# Nanobody substitutions against an NADPH oxidoreductase from Hexamita inflata

Target: MKTIIVLFHPAPDKSHRNALIQSHLQQLHNITYHIISQQPFDPIYEQTLLKQFDRIIFQYPLYNYNIPGIGKLYLDAVLDKKLFRNKWLRIIITTGQPRMFYKTKLIQTVFKSWECVSELCGFVFEDPFVLFGLQKESKIIELKKILKR

Starting nanobody: DVQLVESGGGLVQAGGSLRVSCAASGRTSNLLIMGWFRQAPGKEREFVAAISVFGSRTYYADSVKGRFTISRDSAKNTVYLQMNSLKPEDTAVYYCAASKVSDYAKLDKPSSYDYWGQGTQVTVSS

Predicted starting complex, target first:
């Protein structure tokens, strides 16, 4: 499955966990990384790019239970109703703190929001992946096996 | 794996023109960016130009802007660098580069590119 990972990375120095995920997943022949750290970007170009792939993955650090601002700007400009029919969507989220610091219901609300976005855009929504603080590379290796397909 | 093969280098008089080509083969479907770098004797490899694989967005070093044009033929997986108004200081080995990782903030960094060609010599005489 031809896959693009759009990484929203507003502060490269502060995203060691996202860099670790990238170092593992980028080894897969079917994975392409696209890094968005700041404006400007061309929405028409981005839509054309994303349409070349069977699976789109949005990867980002969780800031205040939400996507970084640059990610929100990108999604608002690029996602469109019906544009991504018969494409797969997965979300990769990293956190700075260990799992015990996050309320499950609030994390699930983030996932539910993405389910709604997925439905509007015509995506088939895959299970989200979260790497909490202190979680080990074994979680990334599990994800890597899933994304080989 | 991706293989990049440059062609079209040679000797040209100052003020002349030359076009170099880069053919990509292998697992090219995931390439996002292709570009040109150059290295003169005793100098570091420097950025010349880059092109997005989709949508034809182009980027140039200040030293070549207005004189060089990067383009591509998607049907042939080939990128071209048209070099006009050539100067002796354009003398270098020209390298094609490509990547499956795209970062618009770092297109001018050699470390941003995963694949490299062997290079083609361009010599501009006075």
């Amino acid at each position: 499955m031809k896959t693009i990972i759009v990484l929203f990375h507003p502060a490269p120095d502060k995203s060691h966990r996202n860099a670790l995920i990238q170092s593992h997943l980028q080894q897969l022949h079917n994975i392409t990384y696209h890094i968005i750290s700041q404006q400007p970007f061309d929405p028409i170009y981005e839509q054309t790019l994303l349409k070349q792939f069977d699976r789109i993955i949005f990867q980002y650090p969780l800031y205040n239970y939400n996507i970084p601002g640059i990610g929100k700007l990108y999604l608002d400009a690029v996602l469109d109703k019906k544009l991504f029919r018969n494409k797969w969507l997965r979300i990769i989220i990293t956190t700075g703190q260990p799992r015990m610091f996050y309320k499950t219901k609030l994390i699930q609300t983030v996932f539910k929001s993405w389910e709604c976005v997925s439905e509007l855009c015509g995506f088939v929504f895959e299970d989200p992946f979260v790497l909490f603080g202190l979680q080990k590379e074994s979680k990334i290796i599990e994800l890597k096996k899933i994304l080989k397909r | 794996d991706v293989q990049l093969v440059e062609s079209g280098g040679g000797l040209v008089q100052a003020g002349g023109s030359l076009r170099v080509s880069c053919a990509a083969s292998g697992r090219t479907s995931n390439l996002l960016i292709m570009g040109w770098f150059r290295q003169a004797p005793g100098k570091e490899r420097e950025f010349v130009a880059a092109i997005s694989v989709f949508g034809s967005r182009t980027y140039y070093a200040d030293s070549v802007k207005g004189r060089f044009t990067i383009s591509r033929d998607s049907a042939k997986n080939t990128v071209y660098l048209q070099m006009n108004s050539l100067k002796p200081e354009d003398t270098a080995v020209y390298y094609c580069a490509a990547s499956k990782v795209s970062d618009y903030a770092k297109l001018d960094k050699p470390s941003s590119y995963d694949y490299w060609g062997q290079g083609t010599q361009v010599t501009v005489s006075s």

The site on this NADPH oxidoreductase centres on the strand from T32 to I36 and the helix carrying Y45, E46, L49 and Q52. The nanobody's CDR3 runs along the strand, CDR2 faces the helix, and CDR1 reaches target K2, H29 and T32. Numbering is sequential along each chain, with no antibody scheme applied.

All structures and changes in binding here are computed, not measured. Each variant is compared with its parent, the best design up to that point.

## 1. L32F

The predicted affinity of the L32F variant comes out behind the parent's. In the parent, CDR1 residue L32 rests against target T32, whereas the variant cannot be placed reliably on the target. Phenylalanine is also hydrophobic, but its rigid ring may be too bulky beside the strand. The starting design remains the parent.

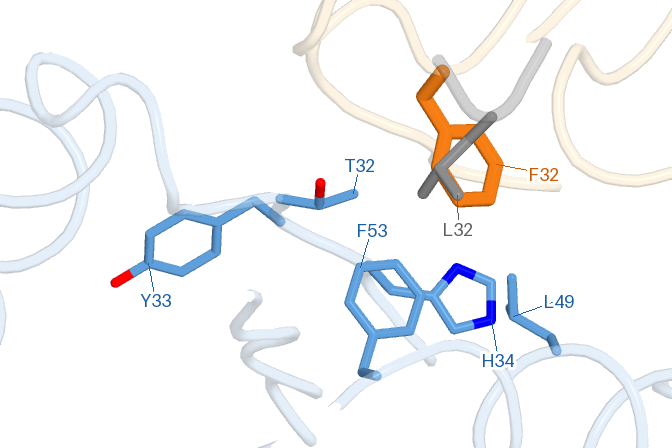
L32F near target T32, H34 and L49, with the old side chain gray, the new one orange and target residues blue. The close-ups each come from a single predicted structure, whose polar contacts are dashed; some don't hold up in repeat predictions, and the text doesn't count them.

## 2. K100A and D103T

With K100A and D103T in CDR3, the binder is predicted to underperform the parent by a wide margin. K100 pairs its backbone with target Y33, and D103 lies against target I35. The variant has no dependable pose. Alanine and threonine could in principle keep such contacts, so the loss is unexplained, and neither substitution is kept.

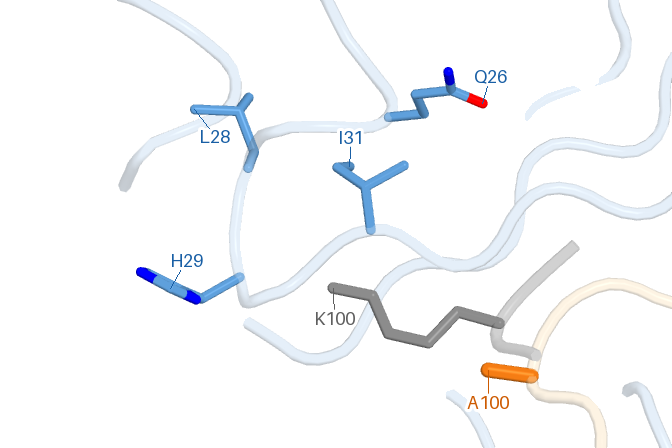
K100A with target Q26, L28, H29 and I31.

## 3. V101I and Y104R

After V101I and Y104R in CDR3, the modelled interface is plausibly less stable. V101 touches target Y33, while Y104 lies against target H34 and I36 and hydrogen-bonds to E46. No clear binding mode emerges for the variant. Arginine could pair with E46 but lacks tyrosine's aromatic face, and the larger isoleucine might crowd Y33. Either could be responsible, and the parent stands.

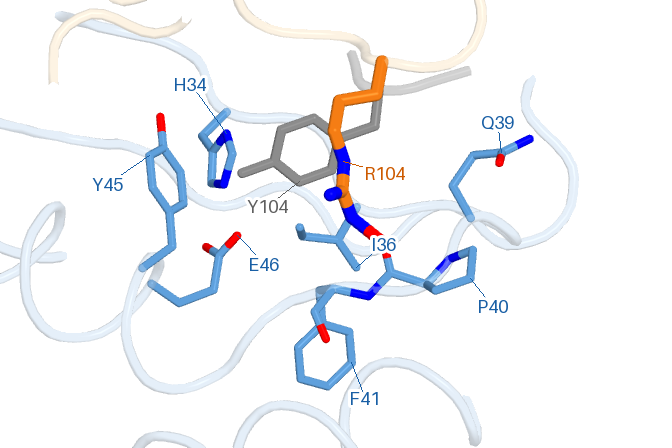
Y104R with target H34, I36, Y45 and E46.

## 4. F54L and S102G

In the variant with F54L and S102G, predicted recognition of the target is poorer than in the parent. F54, in CDR2, covers target Y45, L49 and Q52 and hydrogen-bonds to Y45 through its backbone. S102, in CDR3, pairs its backbone with target Y33 and I35 and hydrogen-bonds to H34.

The variant's pose is uncertain. Leucine offers the helix less surface, and glycine removes a hydroxyl and may loosen the paired backbone. Both are dropped.

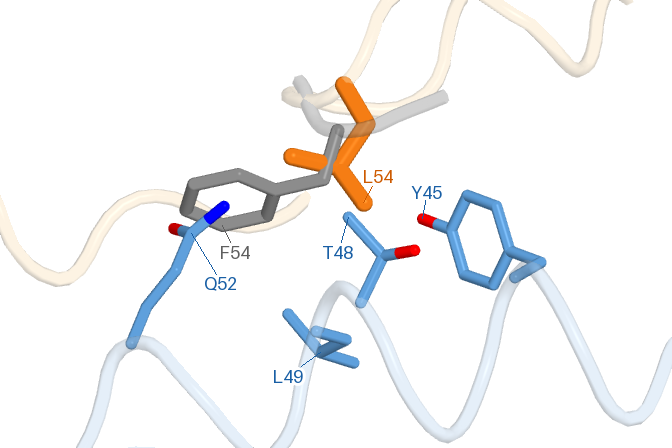
F54L with target Y45, T48, L49 and Q52.

## 5. L32F and S102E

Under L32F and S102E, interaction with the target is predicted to be strongly disfavoured. The parent's contacts from L32 to target T32, and from S102 to target Y33, H34 and I35, give way to an unresolved pose. The setback exceeds that of L32F alone, which suggests that a long, charged glutamate fits poorly where the backbones meet. The parent is unchanged.

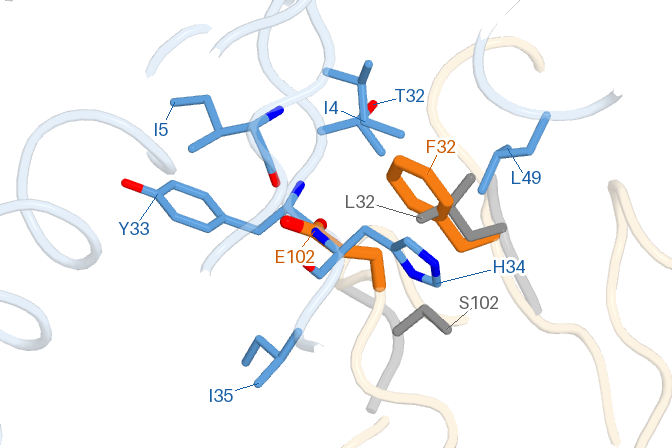
S102E and L32F laid onto the parent's pose, with target T32, Y33, H34, I35 and L49.

## 6. R57E and S102G

One would expect the variant with R57E and S102G to bind the target far more weakly than the parent. R57, in CDR2, lies against target D42 and Y45, and S102 again loses the hydroxyl available to target H34. The variant finds no trustworthy pose. Glutamate near the acidic D42 could be repelled, although its effect cannot be separated from the glycine's. Neither is retained.

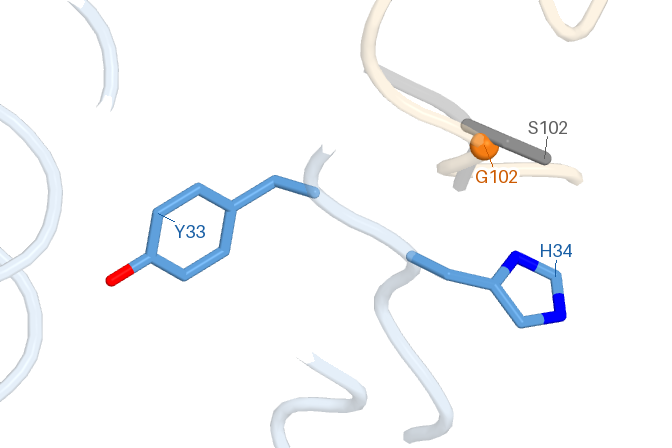
S102G laid onto the parent's pose, with target Y33 and H34.

## 7. F54K and K100I

The computed affinity of the variant with F54K and K100I falls far behind the parent's. Its placement is too uncertain to show what replaces F54 on the target helix or K100 beside target Y33. Lysine would bring a charge to the largely nonpolar patch around target L49, and isoleucine may reshape CDR3. The starting design stays as parent.

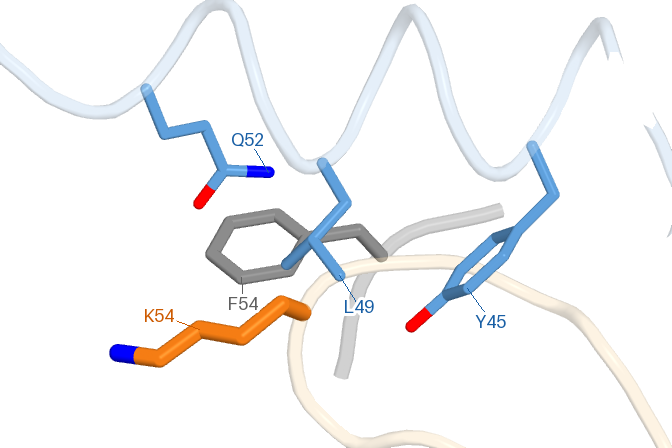
F54K with target Y45, L49 and Q52.

## 8. L32I and S52Q

With L32I in CDR1 and S52Q in CDR2, the binder is predicted to outperform the parent by a wide margin. Where leucine touched only target T32, isoleucine also reaches H34 and L49, spanning strand and helix. Its branched shape seems to suit a space that phenylalanine did not. Binder Q52 keeps serine's contact with target Y45, and its longer amide side chain adds a hydrogen bond there.

The surroundings shift too. Binder N30 gains hydrogen bonds to target T32 and the backbone of target N30, and F54 now meets target F53. Binder F54 and R57 stop packing against Y45, and S102 loses its hydrogen bond to H34. The gain belongs to the pair of substitutions, and this variant becomes the parent.

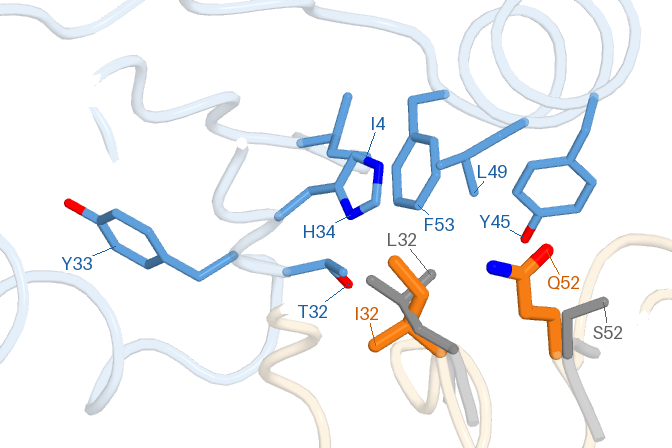
L32I and S52Q with target T32, H34, Y45, L49 and F53.

## 9. S29T

After S29T in CDR1, the modelled interface is plausibly about as stable as before. Serine and threonine both hydrogen-bond to target K2 through the backbone, so the added methyl group appears to contribute little. The parent keeps S29.

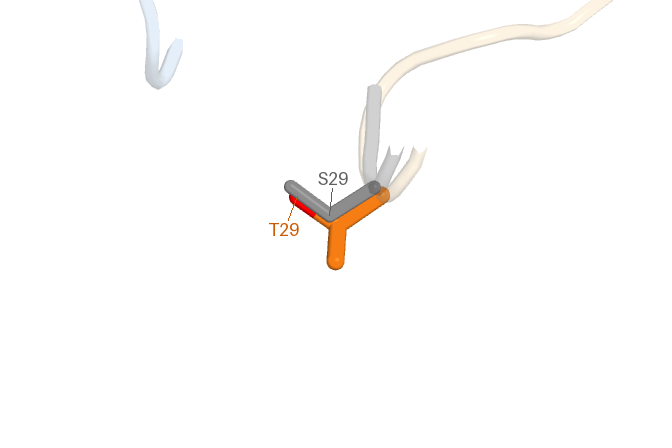
S29T, with no target residue close enough to be drawn.

## 10. Q52R

In the Q52R variant, predicted recognition of the target is poorer than in the parent. Arginine at this CDR2 position still touches target Y45 but loses glutamine's hydrogen bond to it. Serine also lacked that bond, suggesting that the neutral amide has a suitable reach and geometry. Binder Q52 stays.

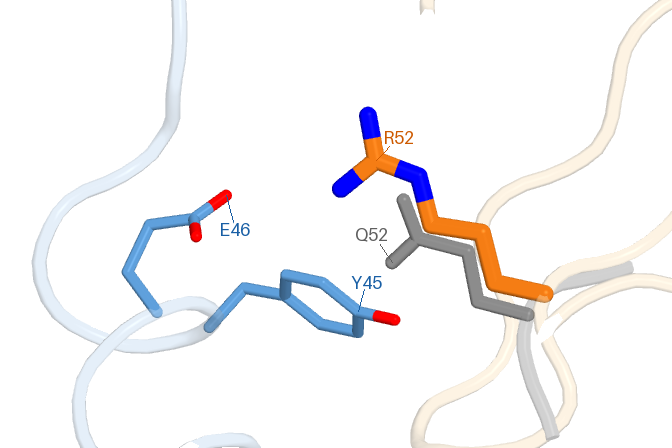
Q52R with target Y45 and E46.

## 11. K106Y

Under K106Y, interaction with the target is predicted to be disfavoured. In the current parent, CDR3 residue K106 forms a salt bridge with target D13. Tyrosine lacks the positive charge and makes no lasting contact in exchange, which probably explains the loss. K106 is retained.

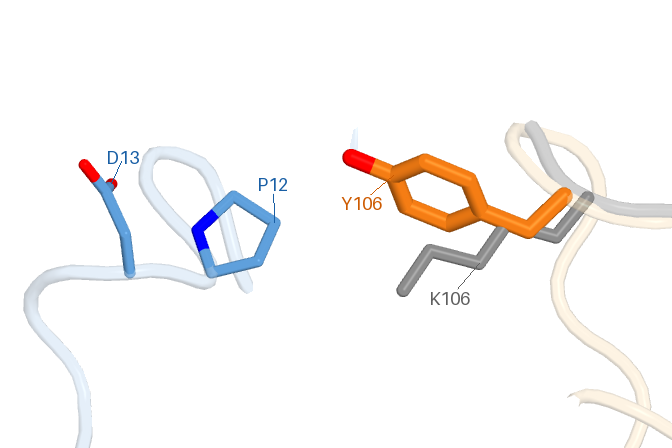
K106Y with target P12 and D13.

## 12. S102Y and D103V

One would expect the variant with S102Y and D103V to bind the target far more weakly than the parent. S102 pairs its backbone with target Y33 and I35, and D103 sits against I35, but the variant has no well-defined pose. Tyrosine may be too large for this close approach, and valine may lose some role of aspartate in shaping CDR3. Both are discarded.

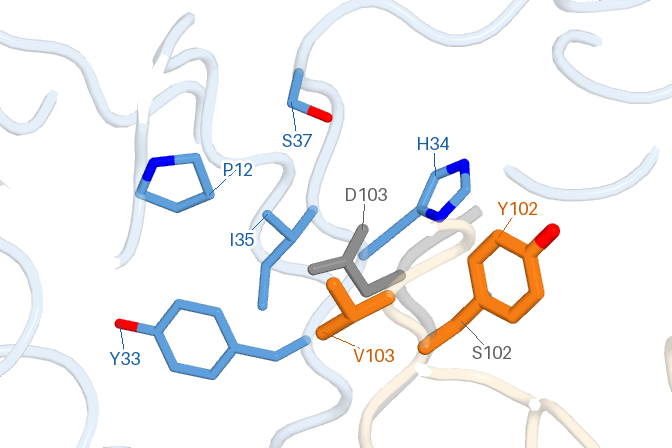
S102Y and D103V with target P12, Y33, H34, I35 and S37.

## 13. S102T and A105N

The predicted affinity of the variant with S102T and A105N comes out ahead of the parent's. Threonine preserves the backbone pairing with target Y33 and I35 and restores a hydrogen bond to H34, consistent with a preference for a small hydroxyl side chain. Further along CDR3, A105 merely touched target Q39, whereas asparagine hydrogen-bonds to target S37 and Q38 and lies against Q38. Its amide suits this polar loop. Either substitution may supply the gain, and both pass into the new parent.

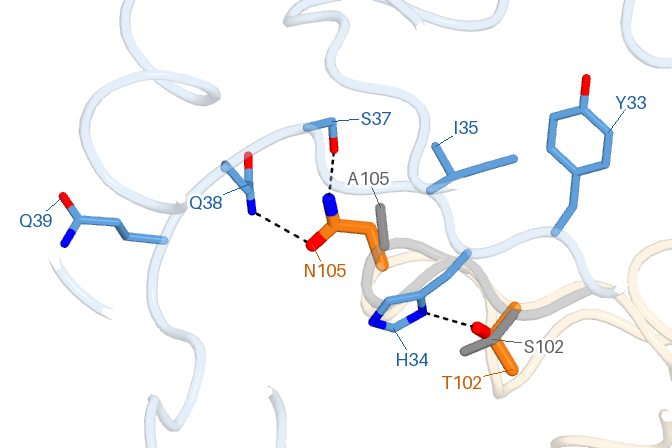
S102T and A105N with target Y33, H34, I35, S37, Q38 and Q39.

## 14. D114N

With D114N in place, the binder is predicted to outperform the parent. Neither aspartate nor asparagine at this CDR3 position makes a persistent contact with the target, so the contacts do not explain the result. Removing a negative charge may act indirectly on loop shape or electrostatics. This variant becomes the parent.

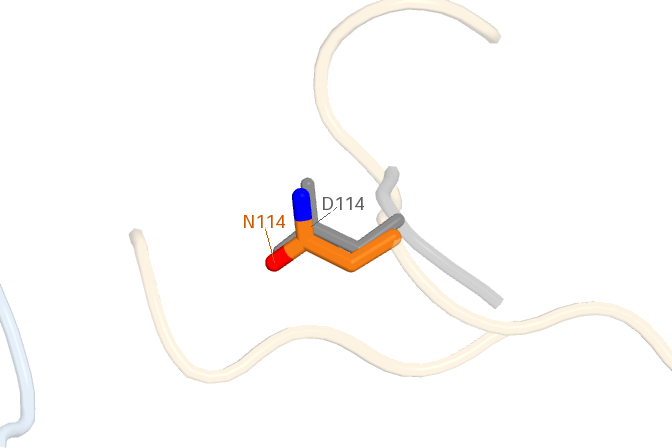
D114N, with no target residue close enough to be drawn.

## 15. R27F and S29P

After R27F and S29P in CDR1, the modelled interface is plausibly much less stable. In the parent, R27 lies against target H29 and hydrogen-bonds to it, while phenylalanine holds no regular contact. Proline only grazes target K2, losing the backbone hydrogen bond that serine and threonine both made, perhaps because it lacks an amide hydrogen and stiffens the loop. Binder N30 also trades a hydrogen bond to target T32 for one to the H29 backbone. Neither substitution is kept.

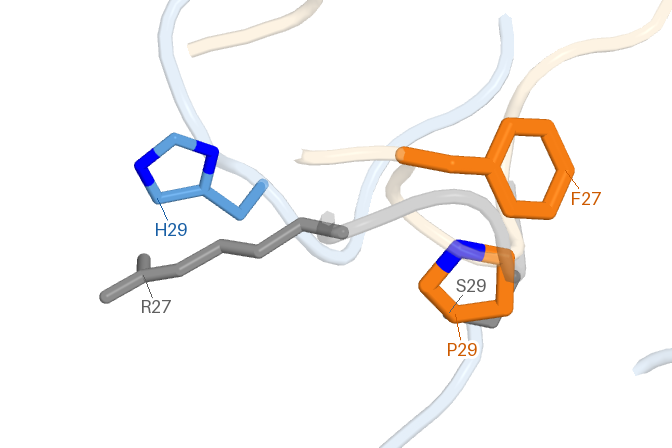
R27F and S29P with target H29.

## The resulting design

The best design is variant 14, carrying L32I, S52Q, S102T, A105N and D114N. Its interface is modelled with confidence, and it is predicted to bind far better than the starting nanobody.

Final sequence: DVQLVESGGGLVQAGGSLRVSCAASGRTSNLIIMGWFRQAPGKEREFVAAIQVFGSRTYYADSVKGRFTISRDSAKNTVYLQMNSLKPEDTAVYYCAASKVTDYNKLDKPSSYNYWGQGTQVTVSS

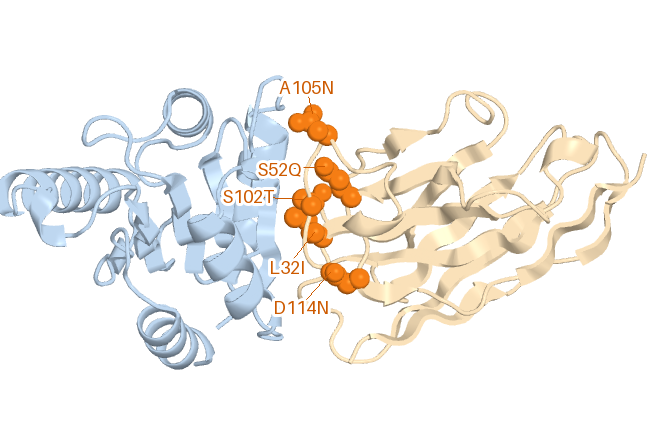
The whole final complex, with the target pale blue, the binder pale orange and the side chains that differ from the start as orange spheres.

## What this target wants from a binder

The predictions favour a CDR3 whose backbone, at K100 and T102, pairs with the target strand at Y33 and I35. Position 102 appears to suit a small hydroxyl residue beside target H34, since every variant with glycine, glutamate or tyrosine there fared worse, though always alongside another substitution. The favoured loop also keeps V101 and D103 against the strand, and aromatic Y104 against target H34, I36 and E46. It offers an amide at 105 to target S37 and Q38 and a positive charge at 106 to target D13. Away from the contacts, asparagine is preferred to aspartate at 114.

In CDR1, the models favour a branched aliphatic residue at 32, reaching target T32, H34 and L49. They also keep R27 against target H29, N30 bonded to target T32, and serine or threonine at 29. In CDR2, they favour glutamine at 52 for target Y45, aromatic F54 over the helix, and R57, which finishes in a salt bridge with target D42.

Single substitutions argue against phenylalanine at 32, arginine at 52 and tyrosine at 106. With less certainty, paired substitutions caution against proline at 29, a charge at 54, an acid at 57 and bulk at 102.